# Fitting an antibody to uroporphyrin-III C-methyltransferase

This site on uroporphyrin-III C-methyltransferase mixes tryptophan and leucine side chains with charges of both signs. A binder has to cover the greasy patches while leaving each charged group either a partner or access to water. Every structure and binding outcome described here comes from computation rather than measurement.

Target sequence: MGTITARRSYDDAPHAHEKRYLVERLWPRGVRKEDLALDGWLKDVAPSPELRQWFGHDPAKWEEFRRRYIAELDAHPESWRPLLEAARTHDVVLLYSARDETHNNAVVLRDYLRKKTQRAGR

Starting antibody Fv: VH: QVQLQESGPGLVKPSETLSVTCTVSGGSGSISSYHWGWIRQPPGKGLEWIGSILPSELPYYNPSLKSRVTISVDTSKNQFSLKLSSVTAADTAVYYCARYLEVPDDYWNGIDIVAFDHWGQGTLVTVSS VL: DIQMTQSPSTLSASVGDSVTITCRASQSIYNELAWYQQKPGKAPKLLIYKASNLHSGVPSRFSGSGSGTEFTLTISSLQPDDFATYYCQQSSSSPYTFGQGTKLEIK

Here is the predicted structure of the unmutated complex.
């Protein structure tokens, strides 16, 4: 079982033997499409547009954002199943765009997927 | 001012591979600066999204066509191409290439890919023996 | 797949009329909806993106509204150039499906 990590797309440098997924609904501003090597752009796993607008990166809303995003993930396992499949054989990197490296959607998704790998067994 | 032009054989035999190339000219950006797509329309019918591609060989396809479709980019020729294998009469359609409208979002520090704002004229491909 | 249903399928109107075309999604797409105009033998032309944003160069008599599952395109004071077929398309979830079209005919 490979690792599941979150990395900011603006700080990204490709590493061998990893699978790389952009988990944002929007493309990172100022990053040329040929310069971001991806194995997938999983727009559907990102928080819904409604949830993103409501959150607005407001730190006071973090705990409720996390709870609501987990509920969206629970409702749509098809959106993240490819990430679990990739993690069976490769290190998986979740690329995100937010400046806040601790309170963002990719961190929630990373922790969510790590729990799924523990519960799913081998 | 950007112009898209589809080209390729207008007649394809059943079971063979349909191939259309989109040549991009005009405008100020290279093909690698945008997100692109293919759409088709059977005569007298509605529109169907076939697939989309980033220039870095990252296509994504309509699941109904996924097993038969390949979209590729040639940045040196400013072209992207569609191949559809094992065609039948149901694949007869006008094939359009198109460019996505990209809308900056300062709040999310991202680019929203929202709709197709530039289309080629379309090319009819007929599947017939 | 998200199904997009347009109504009516055909609409007859006169120059100067105002008309409304409806597009309904089978599940919420928030505001991720576009409207296109297509004339016979021509490629579609983008009118509205993100439900209500008028694309550059499109006359202001075109307007869009809606969110969630129900959307409308309104054309006020119809001109001869507006008689065409109109399509909605969702960009919320792949496959990015179109409505079946609404043909606007001159009365």
């Amino acid at each position: 079982m490979g690792t599941i990590t979150a990395r900011r797309s603006y700080d990204d440098a490709p590493h061998a033997h990893e699978k790389r997924y952009l988990v944002e609904r929007l493309w990172p501003r100022g990053v040329r499409k040929e310069d971001l090597a991806l194995d997938g752009w999983l727009k559907d796993v990102a928080p819904s547009p409604e949830l993103r607008q409501w959150f607005g990166h407001d730190p006071a809303k973090w705990e409720e954002f996390r709870r609501r995003y987990i509920a969206e993930l629970d409702a749509h396992p098809e959106s993240w199943r490819p990430l679990l499949e990739a993690a069976r054989t490769h290190d998986v990197v979740l690329l995100y765009s937010a400046r806040d490296e601790t309170h963002n959607n990719a961190v929630v998704l990373r922790d969510y997927l790590r729990k799924k790998t523990q519960r799913a067994g081998r | 001012q950007v112009q898209l032009q589809e080209s390729g054989p207008g007649l394809v035999k059943p079971s063979e591979t349909l191939s259309v190339t989109c040549t991009v000219s005009g405008g100020s950006g290279s093909i690698s600066s945008y997100h692109w797509g293919w759409i088709r329309q059977p005569p007298g019918k509605g529109l169907e999204w076939i697939g989309s591609i980033l220039p870095s060989e990252l296509p994504y396809y309509n699941p109904s066509l996924k097993s038969r479709v390949t979209i590729s980019v040639d940045t040196s020729k400013n072209q992207f191409s569609l191949k559809l294998s094992s065609v039948t009469a149901a694949d007869t359609a006008v094939y359009y290439c198109a460019r996505y409208l990209e809308v900056p979002d300062d709040y999310w520090n991202g680019i929203d890919i929202v709709a197709f704002d530039h289309w080629g004229q379309g090319t009819l491909v007929t599947v017939s023996s | 797949d998200i199904q997009m249903t347009q109504s009516p399928s055909t609409l007859s109107a006169s120059v100067g009329d105002s008309v409304t075309i409806t597009c309904r999604a089978s599940q919420s797409i928030y505001n991720e909806l576009a409207w296109y105009q297509q004339k016979p033998g021509k490629a579609p032309k983008l009118l509205i993106y993100k439900a209500s944003n008028l694309h550059s160069g499109v006359p202001s008599r075109f307007s869009g509204s809606g969110s969630g599952t129900e959307f409308t395109l309104t054309i006020s004071s119809l001109q001869p150039d507006d008689f065409a077929t109109y399509y909605c398309q969702q960009s919320s979830s792949s496959p990015y499906t179109f409505g079946q079209g609404t043909k606007l005919e001159i009365k």

H: and L: mark the antibody's heavy and light chains, target residues carry no prefix, and each chain is numbered sequentially. At the start, CDR-H3 lies against L26, W27 and R29, CDR-H2 reaches K33 and L38, and the light chain meets R25, D44, P49 and E50. Each mutant is made from, and compared with, the best design so far, called the template.

## 1. Heavy positions 32, 104 and 105

Problem: Classify the predicted effect of H:S32R + H:P104E + H:D105W on binding as increased, decreased or unchanged.

Solution: Greatly decreased, in the prediction. In the template, H:D105 rests against L26, while the other two residues only graze the target. The mutant cannot be placed reliably, so its contacts offer no explanation.

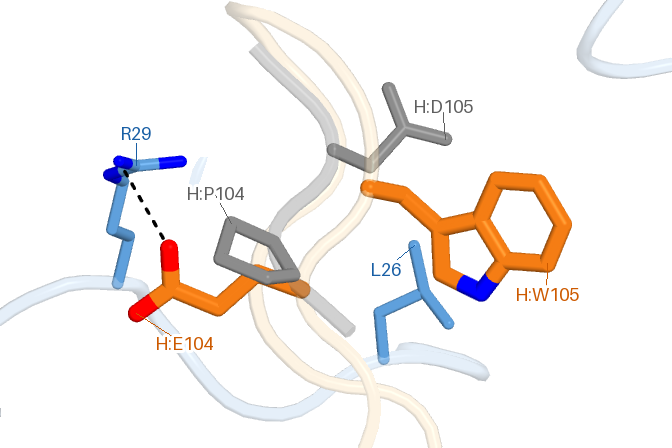
H:D105W and H:P104E near L26 and R29, with old side chains gray, new ones orange and target residues blue. In every panel, a dashed line is a polar contact in that particular model; the discussion ignores those that don't recur across predictions.

## 2. Heavy position 32

Problem: Could you assess whether H:S32K makes a better or a worse predicted binder?

Solution: A better predicted binder, and the new template. Lysine, like serine, only brushes K33 and E34. Elsewhere, H:L54 gains packing against W41, but the local contacts do not explain the improvement.

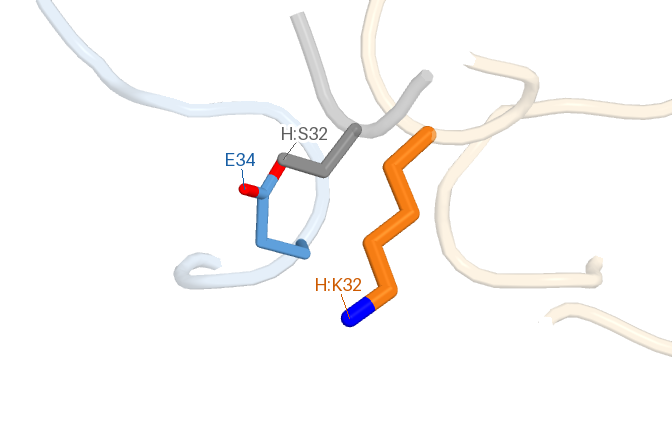
H:S32K beside E34.

## 3. Heavy positions 54, 55 and 110

Problem: Predict the direction in which H:L54A + H:P55A + H:G110I shifts affinity.

Solution: Downward; predicted affinity drops sharply. In the template, H:L54 covers W27 and W41, H:P55 meets K33, and H:G110 skims L26, W27 and R29. No dependable complex emerges for the mutant. The alanines may remove useful packing, or isoleucine may crowd the space around the former glycine.

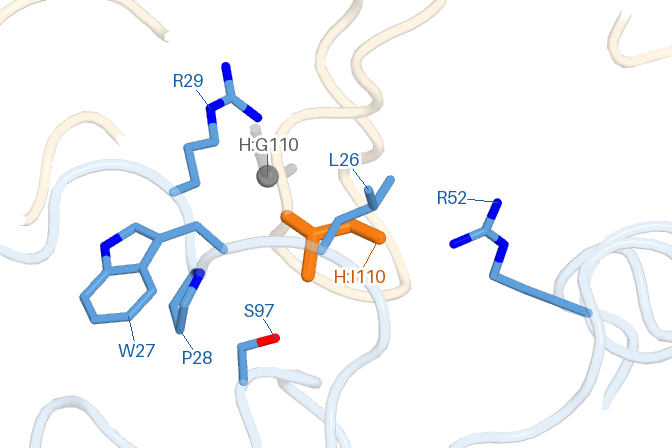
H:G110I among L26, W27, P28 and R29.

## 4. Heavy positions 35, 102 and 108

Problem: Is modelled binding increased, decreased or unchanged by H:H35F + H:E102Y + H:W108N?

Solution: Modelled binding is decreased. H:F35 adds W27 and K33 to the existing W41 contact, but H:Y102 gives up the K33 salt bridge and the smaller H:N108 loses H57. These losses, with others in CDR-L1, may outweigh the added packing.

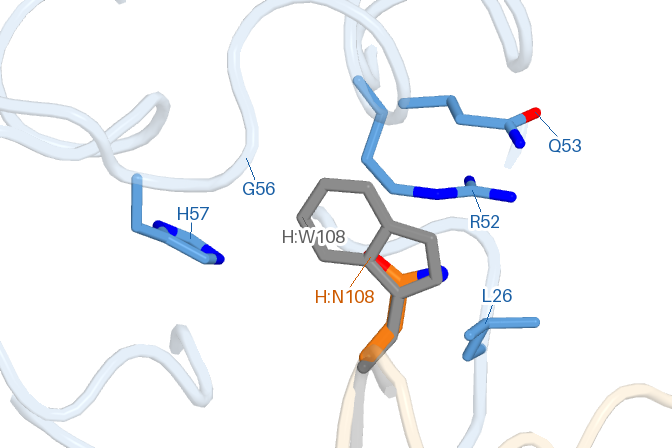
H:W108N facing L26, R52 and H57.

## 5. Heavy position 108

Problem: Would you expect H:W108F to make a better or a worse binder?

Solution: Neither; predicted binding stays comparable, and the template is kept. Phenylalanine holds on to L26 and R52 and trades H57 for Q53. A smaller aromatic ring appears sufficient here.

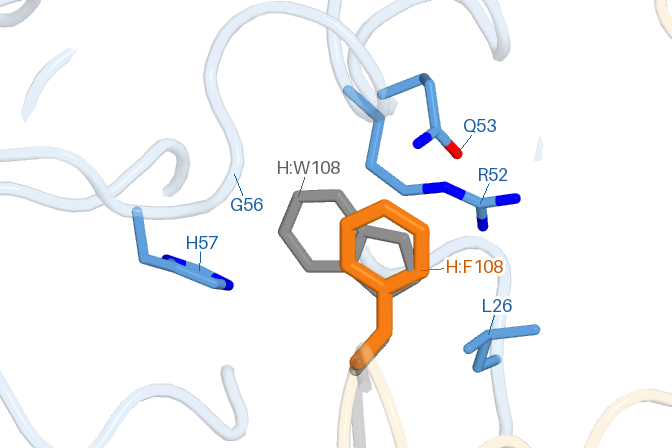
H:W108F facing L26, R52, Q53 and H57.

## 6. Heavy position 109, light positions 30 and 96

Problem: Predict which way H:N109D + L:Y30N + L:Y96R moves affinity.

Solution: Downward; affinity is expected to drop. H:D109 forms a salt bridge with R29, but L:N30 loses the tyrosine's packing against P49 and Q53, keeping only E50. L:R96 also brings a positive charge close to K43, so repulsion may add to the cost.

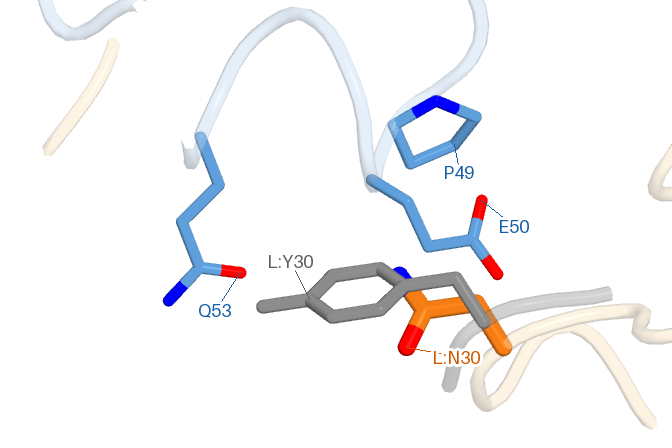
L:Y30N beside P49, E50 and Q53.

## 7. Heavy positions 58, 105 and 108

Problem: Classify computed binding after H:L58K + H:D105M + H:W108E as increased, decreased or unchanged.

Solution: Computed binding is decreased. H:L58 lies along the strand from L38 to G40, whereas lysine gives up that packing and sits near the like-charged K19. H:M105 still meets L26, and H:E108 loses H57 while pairing with R52. The new salt bridge apparently cannot offset the other changes.

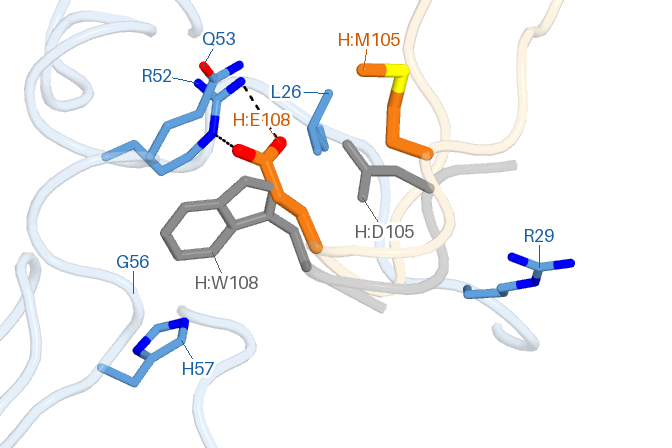
H:W108E and H:D105M near L26, R29, R52 and H57.

## 8. Heavy position 110, light positions 28 and 32

Problem: Could you judge whether H:G110M + L:S28N + L:E32M gives a better or a worse predicted binder?

Solution: A far worse predicted binder, with no trustworthy placement. In the template, L:S28 hydrogen-bonds to E50 and L:E32 pairs with R25, a salt bridge that methionine cannot make. As in mutant 3, bulk replaces H:G110, which makes crowding a suspect without isolating it.

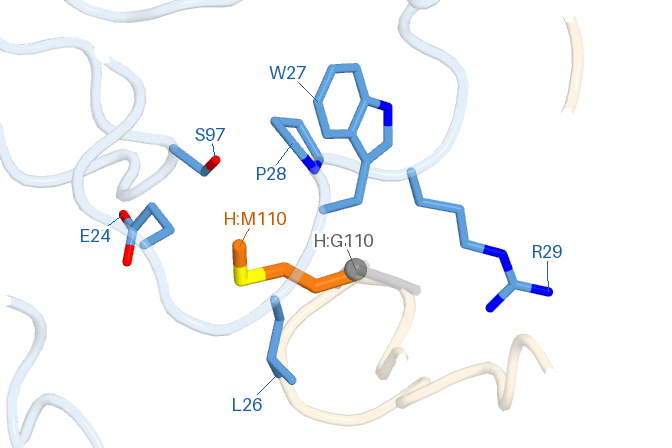
H:G110M among E24, L26, W27 and R29.

## 9. Heavy position 111

Problem: Predict the direction in which H:I111M shifts affinity.

Solution: Downward; predicted affinity falls. Both residues make the same backbone hydrogen bond with W27, so the contacts leave the loss unexplained. Branched isoleucine may steady the loop better than flexible methionine does.

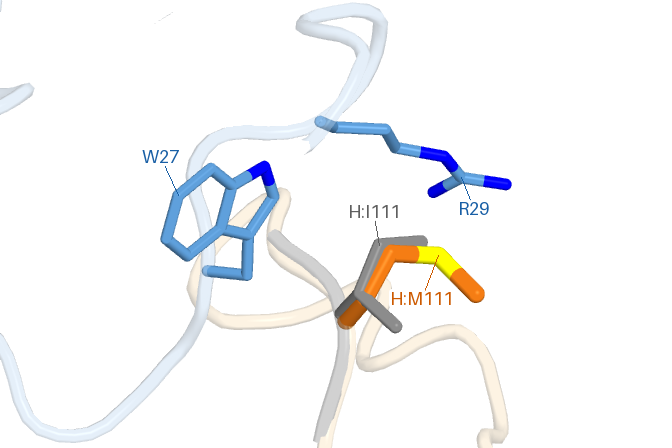
H:I111M beside W27 and R29.

## 10. Heavy positions 32, 35 and 58

Problem: Is predicted binding increased, decreased or unchanged by H:K32S + H:H35F + H:L58V?

Solution: Predicted binding is increased, and this mutant becomes the template. The restored H:S32 remains peripheral, and H:V58 keeps leucine's contacts from L38 to G40. Where histidine meets only W41, H:F35 also reaches W27 and K33. That broader packing plausibly helps, although no swap is tested alone here. The gain comes despite losing the salt bridge between L:E32 and R25.

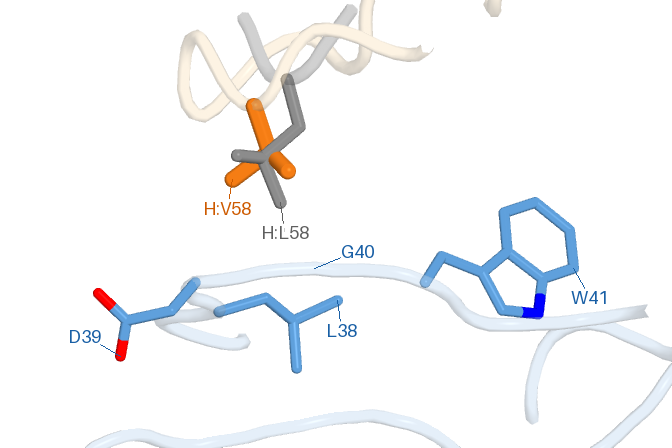
H:L58V along L38, D39, G40 and W41.

## 11. Heavy positions 34 and 56, light position 92

Problem: Would you expect a better or a worse binder from H:Y34K + H:S56I + L:S92T?

Solution: A worse one, as modelled. H:K34 loses the tyrosine's light touch on K33, H:I56 settles against K33 and E34, and L:T92 keeps the backbone bond to R25. Elsewhere, L:E32 regains its salt bridge, but H:E102 loses its own with K33 and CDR-L1 loses contacts to E50 and Q53. The exchange appears unfavorable overall.

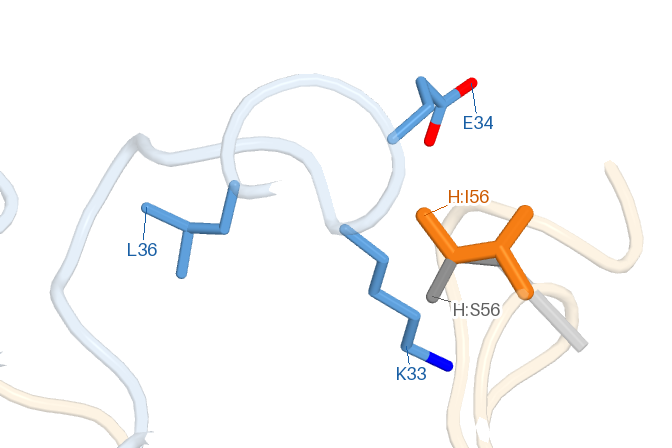
H:S56I near K33, E34 and L36.

## 12. Heavy positions 60 and 108, light position 92

Problem: Predict which way H:Y60S + H:W108F + L:S92L moves affinity.

Solution: Upward; predicted affinity rises, and all three swaps enter the template. L:L92 retains the backbone bond to R25 and adds nonpolar contact with P49. H:F108 adds Q53 to tryptophan's partners. H:S60 loses the tyrosine's faint contacts, while nearby H:S56 gains hydrogen bonds to the K33 and L36 backbone and some CDR-H2 packing is lost. Since H:W108F alone is neutral in mutant 5, the other swaps or the combination probably account for the gain.

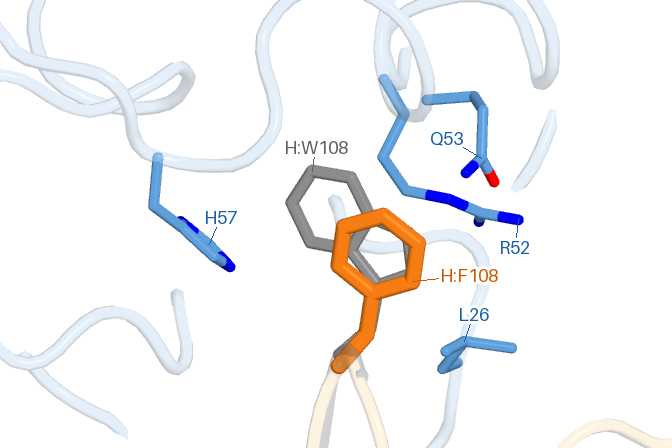
H:W108F with L26, R52, Q53 and H57.

## 13. Heavy positions 35 and 112, light position 93

Problem: Classify modelled binding after H:F35R + H:D112Y + L:S93D as increased, decreased or unchanged.

Solution: Greatly decreased in the model, which finds no convincing bound arrangement. The template suggests possible causes: arginine replaces a ring lying against W27 and W41, tyrosine adds bulk beside L26, and aspartate brings negative charge toward D44.

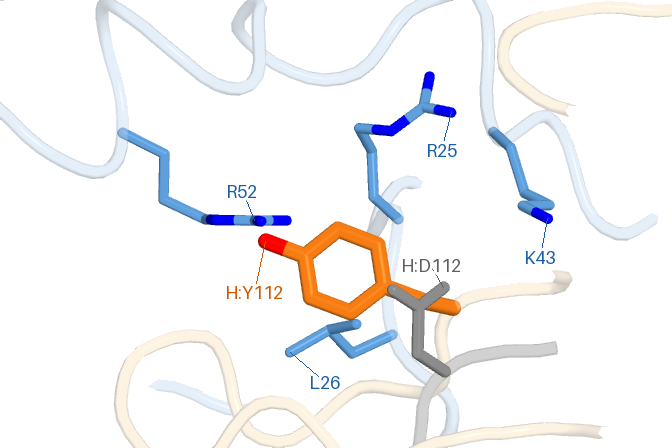
H:D112Y laid onto the template's pose, near R25, L26, K43 and R52.

## 14. Heavy positions 32 and 109, light position 92

Problem: Could you assess whether H:S32K + H:N109D + L:L92R makes a better or a worse predicted binder?

Solution: Neither; predicted binding is comparable, and the template stands. H:K32 stays marginal, and H:D109 turns packing against R29 into a salt bridge. L:R92 keeps leucine's contacts and pairs with E50, but sits close to the positive R25, while H:F108 loses L26. Gains and costs may cancel.

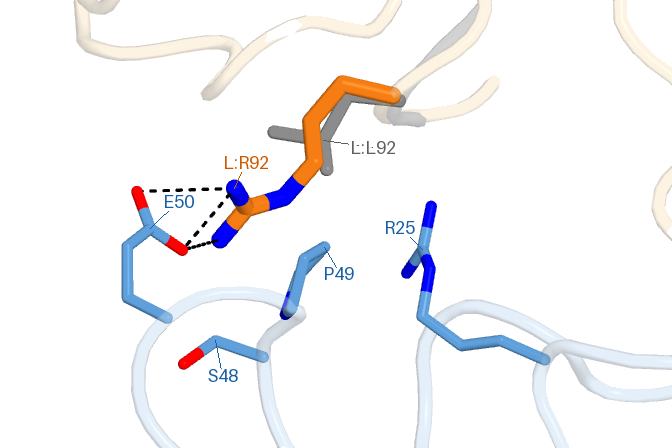
L:L92R near R25, S48, P49 and E50.

## 15. Heavy positions 109 and 112, light position 92

Problem: Predict the direction in which H:N109D + H:D112L + L:L92D shifts affinity.

Solution: Downward; computed affinity falls steeply. H:D109 and L:D92 form salt bridges with R29 and R25 respectively, and H:L112 still meets L26. However, L:D92 loses P49, H:I111 loses R29, and backbone bonds from H:S56 to L38 and L:S91 to R25 disappear. The contacts only partly explain so large a drop. Removing H:D112, as mutant 13 also does, may matter.

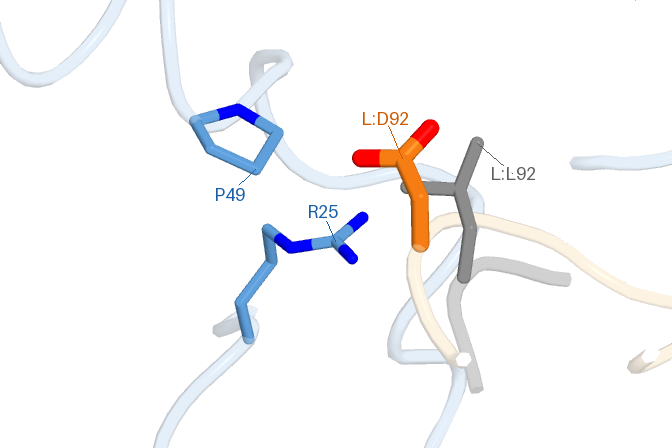
L:L92D beside R25 and P49.

## 16. Heavy position 57

Problem: Is predicted binding increased, decreased or unchanged by H:E57I?

Solution: Essentially unchanged in the prediction, so the swap is not kept. Glutamate touches L38 and hydrogen-bonds to the W41 backbone, whereas isoleucine lies against W27, L38 and G40. Extra packing seems to compensate for the lost bond.

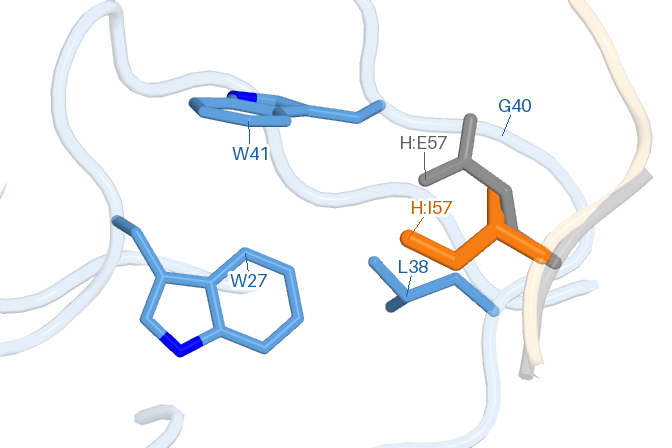
H:E57I among W27, L38, G40 and W41.

## What this target wants

The best design is mutant 12, predicted to bind far better than the start. It carries H:H35F + H:L58V + H:Y60S + H:W108F + L:S92L.

Final sequence: VH: QVQLQESGPGLVKPSETLSVTCTVSGGSGSISSYFWGWIRQPPGKGLEWIGSILPSEVPSYNPSLKSRVTISVDTSKNQFSLKLSSVTAADTAVYYCARYLEVPDDYFNGIDIVAFDHWGQGTLVTVSS VL: DIQMTQSPSTLSASVGDSVTITCRASQSIYNELAWYQQKPGKAPKLLIYKASNLHSGVPSRFSGSGSGTEFTLTISSLQPDDFATYYCQQSLSSPYTFGQGTKLEIK

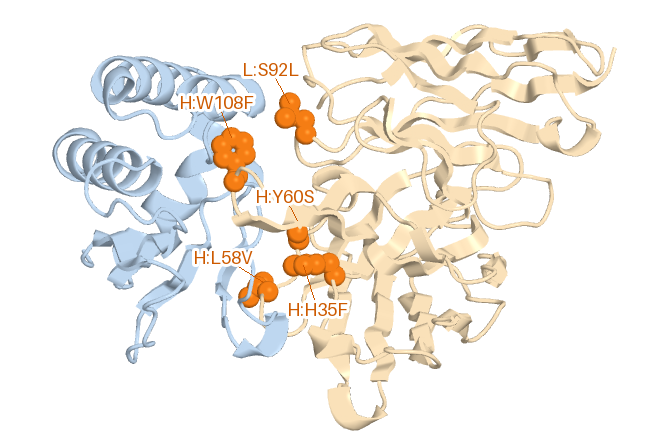
The final complex, with the target pale blue, the binder pale orange and side chains that differ from the start as orange spheres.

The predictions favor aromatic rings at H:35, against W27, K33 and W41, and at H:108, against L26 and R52, where phenylalanine serves as well as tryptophan. They also favor a nonpolar side chain at H:58, with leucine at L:92 and tyrosine at L:30 over P49. Most of these preferences are inferred from combined swaps.

Polar contacts surround this packing in the best model. Acidic H:E102 and H:D106 pair with K33 and R29, while small H:S56 bonds to the target backbone. H:I111 holds W27 through its main chain, as L:S91 and L:L92 hold R25.

The predictions favor keeping isoleucine over methionine at H:111 and, less certainly, leaving H:G110 and H:D112 alone. They argue against charges that displace nonpolar packing or sit beside like charges. On this surface, an added salt bridge is no guarantee of better predicted binding.